# Side-chain edits in a nanobody against a bacterial reactive intermediate/imine deaminase

The nanobody covered a largely helical surface of a bacterial reactive intermediate/imine deaminase, where charged side chains lay beside a hydrophobic patch and were flanked by loops. All structures and all gains or losses in binding were computed, and none was checked by experiment.

Target sequence: MEKTVIKTNKAPVPVARYSQGIKIGNMLYTQGTIALDPQTNKMVEGDIIVQTKRVFESLTAILDSAGMKPEDVIKANVYVSDLKDFQEFNKLYNAYFPADPPPVRTTVQAKLPLNALVEVEVVAWKA

Starting nanobody sequence: QVQLQESGGGLVQPGGSLRLSCAASGLIDSSSWMSWYRQAPGKERELVATTWGSKGRPQYADSVKGRFTISRDNAKNTVSLQMNSLKPEDTAVYYCNLDQQLSGRWRSYWGQGTQVTVSS

Here is the predicted structure of the unmutated complex.
Amino acid sequence: MEKTVIKTNKAPVPVARYSQGIKIGNMLYTQGTIALDPQTNKMVEGDIIVQTKRVFESLTAILDSAGMKPEDVIKANVYVSDLKDFQEFNKLYNAYFPADPPPVRTTVQAKLPLNALVEVEVVAWKA
Amino acid sequence: QVQLQESGGGLVQPGGSLRLSCAASGLIDSSSWMSWYRQAPGKERELVATTWGSKGRPQYADSVKGRFTISRDNAKNTVSLQMNSLKPEDTAVYYCNLDQQLSGRWRSYWGQGTQVTVSS
Repeated sequence: MEKTVIKTNKAPVPVARYSQGIKIGNMLYTQGTIALDPQTNKMVEGDIIVQTKRVFESLTAILDSAGMKPEDVIKANVYVSDLKDFQEFNKLYNAYFPADPPPVRTTVQAKLPLNALVEVEVVAWKA
Repeated sequence: QVQLQESGGGLVQPGGSLRLSCAASGLIDSSSWMSWYRQAPGKERELVATTWGSKGRPQYADSVKGRFTISRDNAKNTVSLQMNSLKPEDTAVYYCNLDQQLSGRWRSYWGQGTQVTVSS
């Protein structure tokens, strides 16, 4: 079973040796995504709400390129730079993942690249 | 180019209701964020309600939960905010917001705002 590299110009272009996504069989693994504008490769200006919206747009682009949708996500790893932002992040997260059951999730505080406020990676599965 | 037009603001007594509407013109991606924000004089703009795509679960600021309902009609490119049990602290300019990526570009669009005043 071959790995398929997922690549799209609607998500930030990798700046090191990693893929935006790898699909094998029915499973998709995405990069960790921070709120870079894919056109400029610069962080979008704004608070946790703005950056979280941008992150999910990039994840959506990667999912779309793999023939998947947010409802196919089974796991989300969430990294926030300051847990004071967690409740605001959750509002966007909950809006993005409405299906039952929701993905399994881990959320931790971490210092993130380029002083990002949030980073998200997901695993998706589709029959 | 996307343009947003709010309507439905006005003066209302405490306990009353208003329905705001936002019509979007131009190309709207179905995978986009449509939201309502508000800004009272001297305060920071705050998120009131948000929804993603056609299947997103609406989310609300704690201060309006249970009283406000956001609805999105992708066929008409509109988003609405039903505001019930209005309180004086809901007085603000309300803004419609669309965040999306089109043609590889991330764009944030805002309406001009509509005034909501809750006063006896």

Residues were numbered sequentially along each chain, without an antibody numbering scheme. Each step was compared with the parent sequence, the best design up to that point.

## Step 1. D29S and S32G

The CDR1 edits D29S and S32G together outperformed the starting design in silico and were carried forward. Position 29 had no stable target contact before or after, and position 32 still only grazed target E57. Binder W33 and W52 gained hydrogen bonds to E57, while binder K55 lost its salt bridge to target E71. The benefit may have been indirect and could not be assigned to either edit.

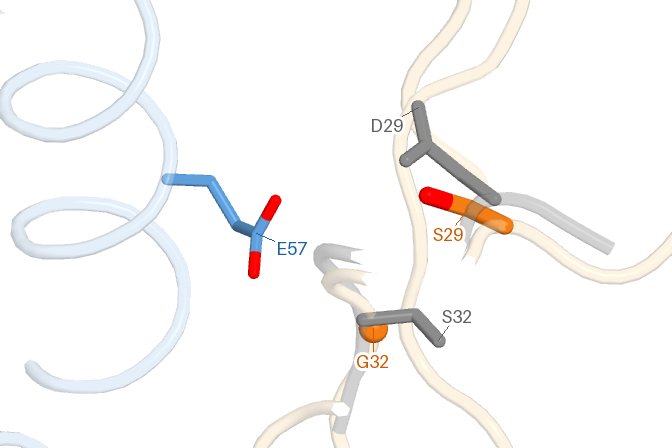
D29S and S32G near target E57, with old side chains in gray, new ones in orange and target residues in blue. Each close-up shows one of several predicted models, with close polar atoms joined by dashes; a bond that most other predictions lack is treated as absent in the text.

## Step 2. S35Y

S35Y in CDR1 was predicted to be severely damaging. The serine had hydrogen-bonded to target K53, as had binder Y37 and N97. The variant could not be placed reliably on the target, perhaps because a ring was too bulky for this polar cluster.

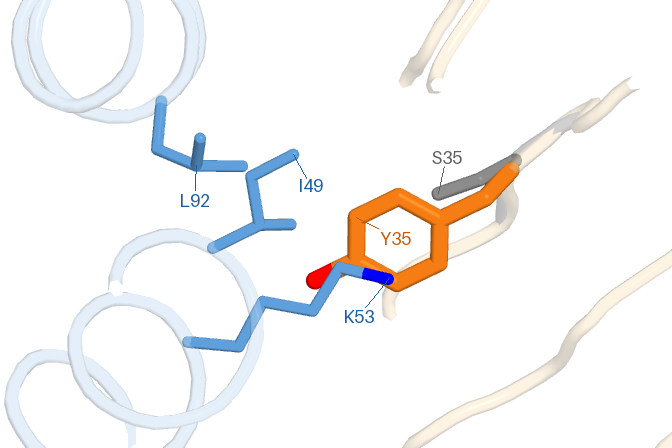
S35Y laid onto the parent pose, with target I49, K53 and L92.

## Step 3. D99P

With D99P in CDR3, the modelled interaction got weaker. The aspartate had lain against target K53 and formed a salt bridge with it, whereas proline made no lasting contact. Binder W33 and W52 also lost their hydrogen bonds to target E57. Removing the lysine's charge partner was a likely cause, although proline may also have distorted the backbone.

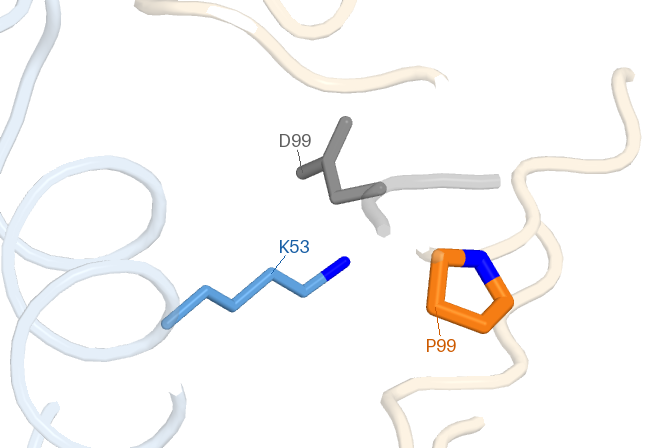
D99P beside target K53.

## Step 4. W52Y

W52Y in CDR2 was superior by the score and entered the parent sequence. Tryptophan had hydrogen-bonded to target E57 and rested against T60, P70 and Y96. Tyrosine gave up P70 but kept the Y96 contact and hydrogen-bonded to both E57 and T60, suggesting that a hydroxyl-bearing ring suited this partly polar site. Elsewhere, binder R57 gained a salt bridge to target D100, and binder S31 and Q101 engaged target E57 as W33 let go of it.

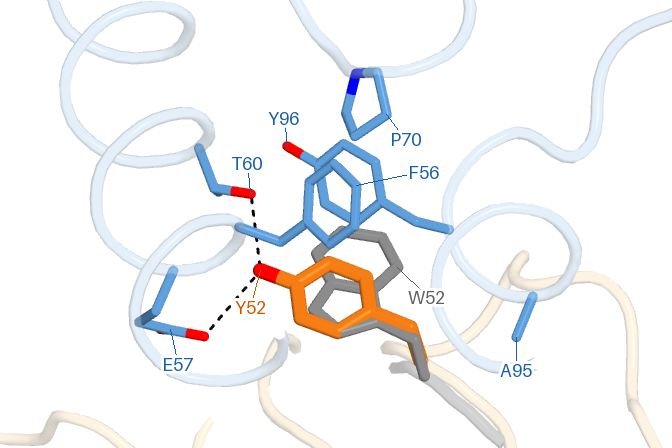
W52Y among target F56, E57, T60, P70, A95 and Y96.

## Step 5. Y52W and Q101L

Combining Y52W with Q101L in CDR3 made the modelled interaction much weaker. The returning tryptophan recovered its earlier packing but lacked the hydrogen bond to target T60. Glutamine had hydrogen-bonded to target R54 and the K10 backbone, whereas leucine merely lay against K10 and P38. Both losses plausibly contributed, though this step alone did not separate them.

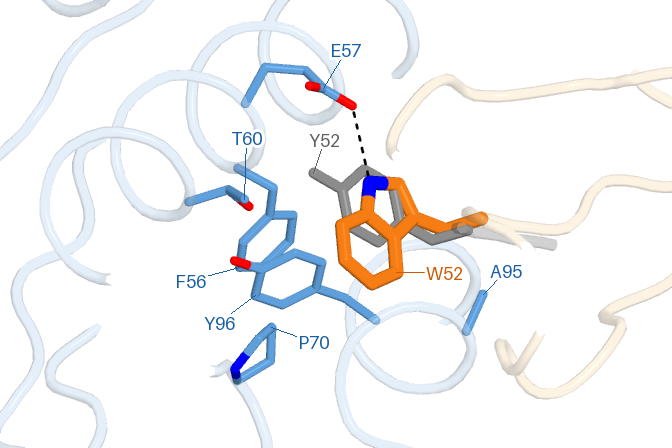
Y52W with target F56, E57, T60, P70, A95 and Y96.

## Step 6. Q101L

Q101L alone underperformed in silico, though less severely than the preceding pair. Leucine again touched target K10 and P38 but could not replace the amide's hydrogen bonds, and binder S31 and Y52 lost theirs to target E57. Nonpolar contact appeared to be a poor substitute in this charged region.

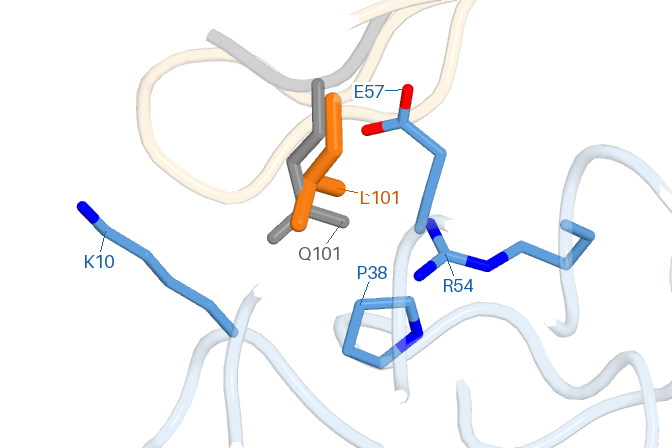
Q101L with target K10, P38, R54 and E57.

## Step 7. Y52D

Y52D was far inferior by the score and yielded no dependable binding geometry. Aspartate removed the ring that had rested on target Y96 and probably brought a negative charge close to target E57.

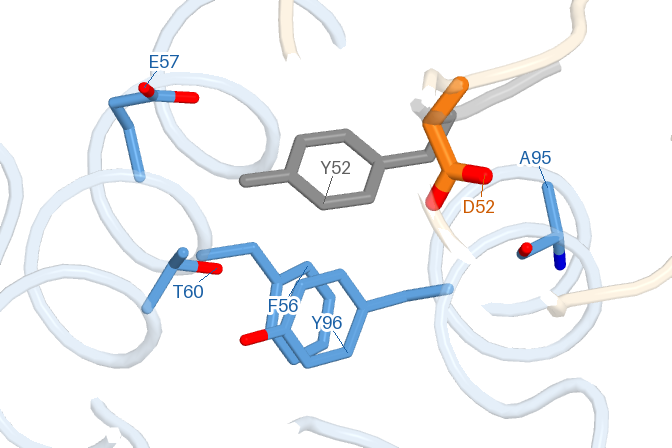
Y52D superimposed on the parent pose, with target E57, T60 and Y96.

## Step 8. Y52M

A large loss of binding was predicted for Y52M, whose placement on the target was uncertain. Methionine was hydrophobic but offered neither a flat ring for target Y96 nor a hydroxyl for E57 and T60, implying that hydrophobicity alone was insufficient.

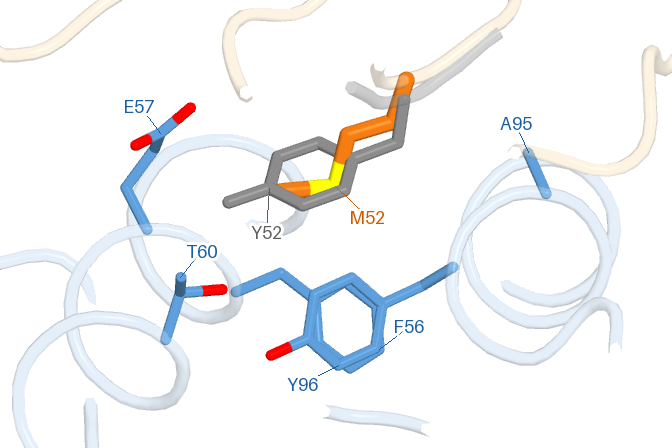
Y52M near target E57, T60 and Y96.

## Step 9. S35Y and Y52F

S35Y with Y52F greatly underperformed in silico, and no trustworthy complex emerged. The pair removed the serine that had bonded to target K53 and the hydroxyl that had served E57 and T60. Since S35Y had been severely damaging alone in the predictions, the effect of phenylalanine remained unknown.

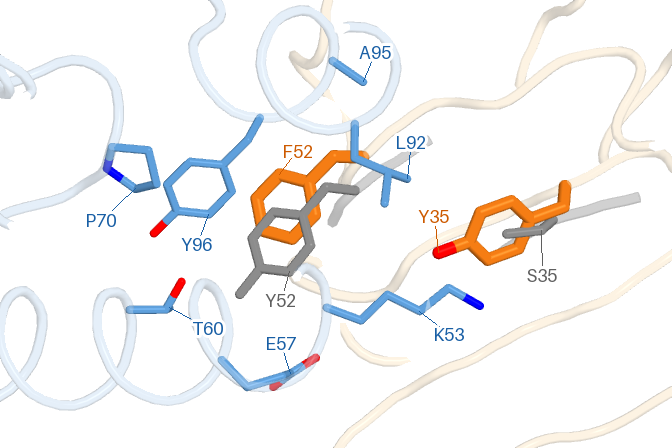
S35Y and Y52F with target K53, E57, T60, L92 and Y96.

## Step 10. S35R

The modelled interaction became much weaker with S35R, and the docking arrangement was unresolved. Arginine put a long, positive side chain where serine had bonded to target K53. As with tyrosine, crowding was a plausible cause, here perhaps compounded by charge repulsion.

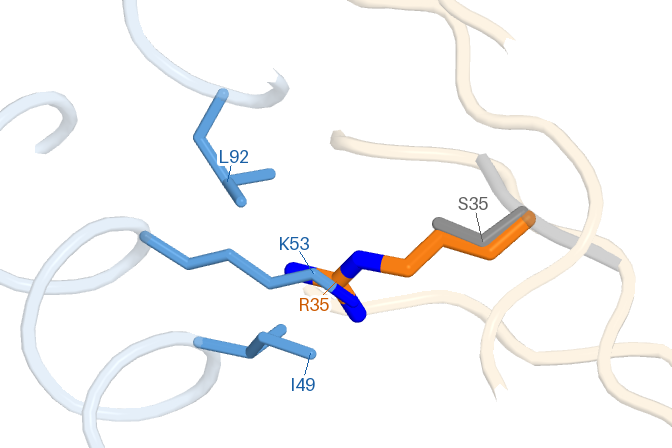
S35R overlaid on the parent pose, with target I49, K53 and L92.

## Step 11. Y52T and R57Y

The CDR2 pair Y52T and R57Y was predicted to be highly damaging and left the binding mode in doubt. Threonine lacked the ring and reach of Y52. Binder R57 had made a backbone hydrogen bond with target A95, rested on P98 and formed a salt bridge with D100 that tyrosine could not reproduce. Either edit could have been responsible.

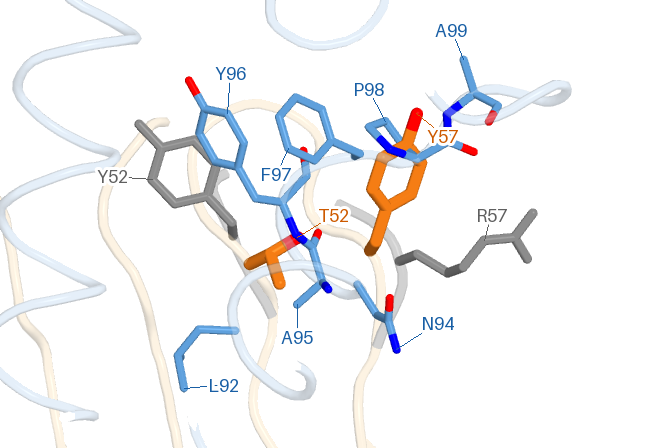
R57Y and Y52T placed on the parent pose, with target A95, Y96, P98 and nearby residues.

## Step 12. W106Y

W106Y in CDR3 was predicted to be tolerated, with essentially no change, and was not adopted. Tryptophan had lain against target K53, R54 and E57, and tyrosine retained the latter two. A smaller aromatic ring apparently covered enough of these long side chains.

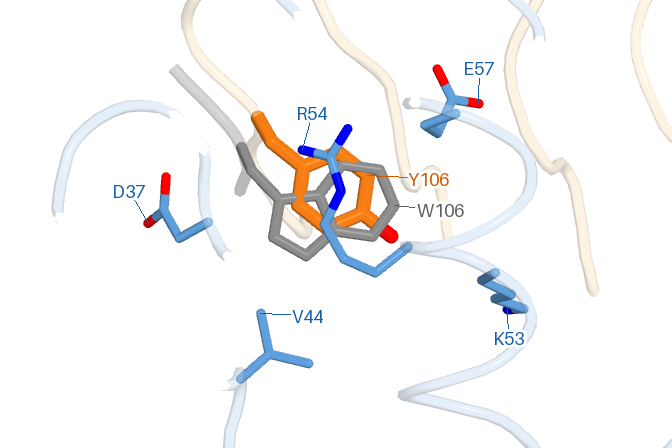
W106Y with target D37, V44, K53, R54 and E57.

## Step 13. S35I and R105K

S35I together with R105K in CDR3 was inferior by the score. Isoleucine touched target K53 without hydrogen-bonding to it, and binder Y37 also lost its bond to that lysine. K105 only brushed target Q39, against which arginine had packed. Poorer polar coordination of K53 offered one explanation, but neither edit was tested alone.

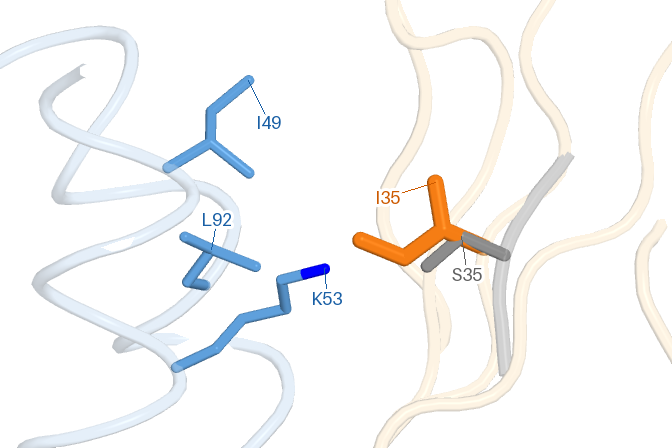
S35I with target I49, K53 and L92.

## Step 14. G104H

G104H in CDR3 left the modelled interaction about as strong as before, so the parent sequence stood. Glycine had scarcely reached target Q39, while histidine lay against target N9 and hydrogen-bonded to it. There was evidently room for a side chain, but this added contact brought no predicted advantage.

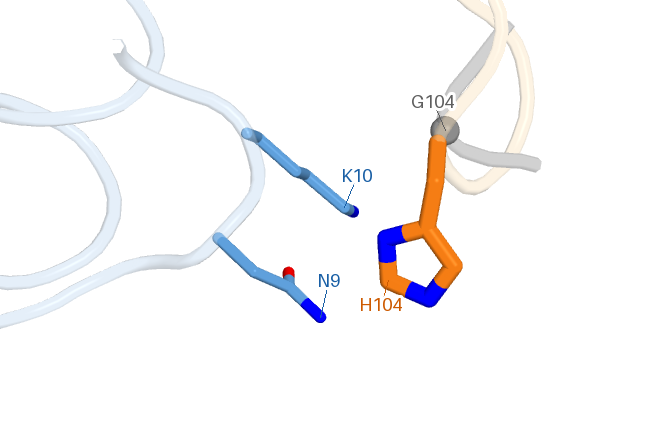
G104H beside target N9 and K10.

## Step 15. Y52H

Y52H underperformed the parent sequence in silico. Histidine preserved the contact with target Y96 and the hydrogen bond to E57, but not the bond to T60. This resembled tryptophan and supported the inference that a polar ring held the site, with tyrosine best placed to reach both partners.

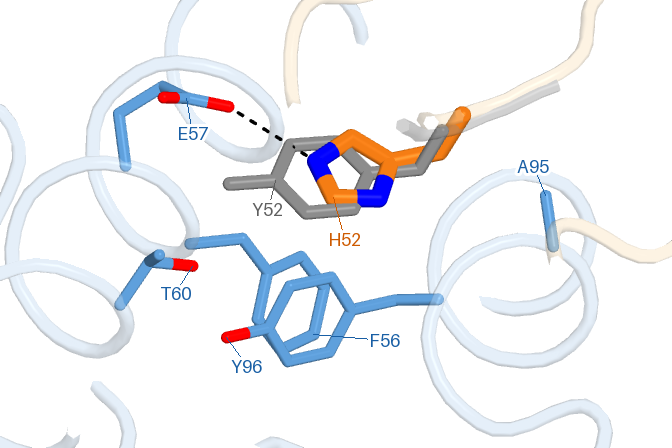
Y52H with target F56, E57, T60, A95 and Y96.

## Step 16. G104T

G104T was predicted to be advantageous and was carried forward. Unlike glycine, threonine rested against target N9 and K10 and hydrogen-bonded to Q39, although binder Q101 no longer packed against K10. The small polar side chain may have helped by linking two target loops, where histidine had engaged only one.

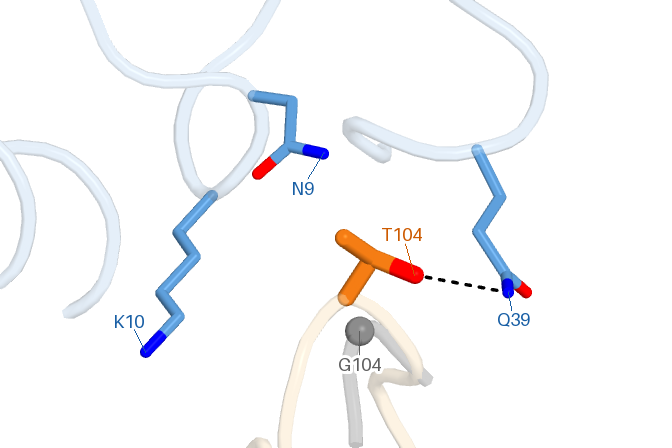
G104T with target N9, K10 and Q39.

## Step 17. S31N and T50Y

With S31N in CDR1 and T50Y in CDR2, the modelled interaction got much weaker. Serine had been marginally in touch with target E57, whereas asparagine met T60 and hydrogen-bonded to D64. Threonine had skimmed target L92 and A95, whereas tyrosine pressed against both and K91, which binder Q59 no longer contacted. These mostly added contacts did not explain the decline, and neither edit was isolated.

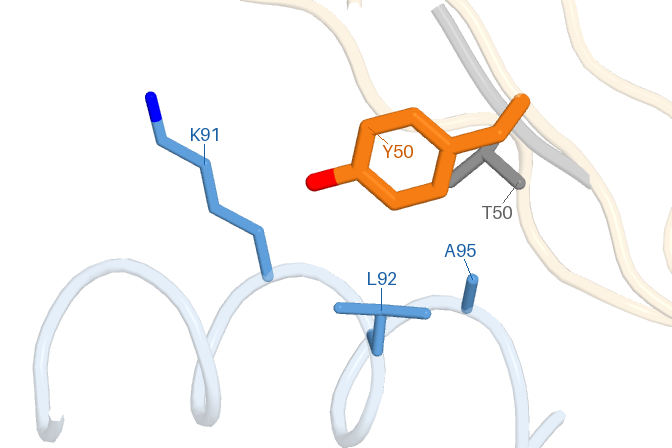
T50Y with target K91, L92 and A95.

## Final design and the preferences of the target

The best design came from step 16 and carried D29S, S32G, W52Y and G104T. It far outperformed the starting nanobody in silico, with a confidently predicted interface.

Final nanobody sequence: QVQLQESGGGLVQPGGSLRLSCAASGLISSSGWMSWYRQAPGKERELVATTYGSKGRPQYADSVKGRFTISRDNAKNTVSLQMNSLKPEDTAVYYCNLDQQLSTRWRSYWGQGTQVTVSS

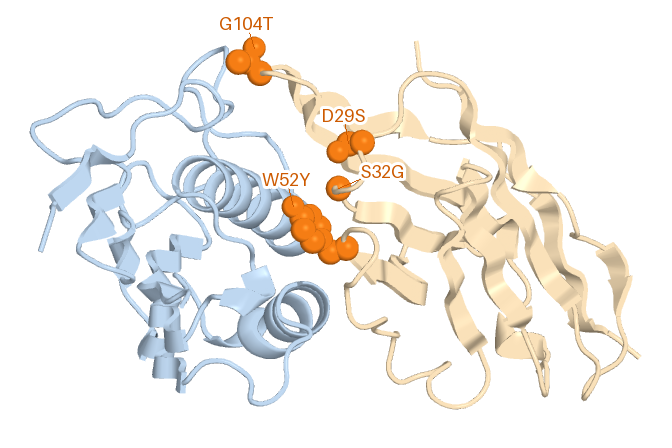
The final complex, with the target in pale blue, the binder in pale orange and side chains differing from the start as orange spheres.

The predictions favored surrounding target K53 with polar partners: a small serine at binder position 35, an acid at 99, and Y37 and N97 alongside. Binder W33 covered the adjacent patch of target F56, L92, A95 and Y96, with binder L47 on target I49 and binder Q59 on target K91, N94 and A95. W33, Y37, L47, Q59 and N97 were never varied.

At binder position 52, the predictions favored tyrosine, which rested on target Y96 and hydrogen-bonded to E57 and T60. In CDR3, they favored glutamine at 101 for target K10 and R54, threonine at 104 for target N9, K10 and Q39, and either tryptophan or tyrosine at 106. Binder R57 and R105 were retained, but were tested only in paired edits.

The predictions disfavored bulky or positive side chains at binder position 35, non-aromatic ones at 52, proline at 99 and leucine at 101. Extra contact alone did not ensure a predicted gain, and preserving the polar bonds to target K53, R54, E57 and T60 appeared to be the better guide.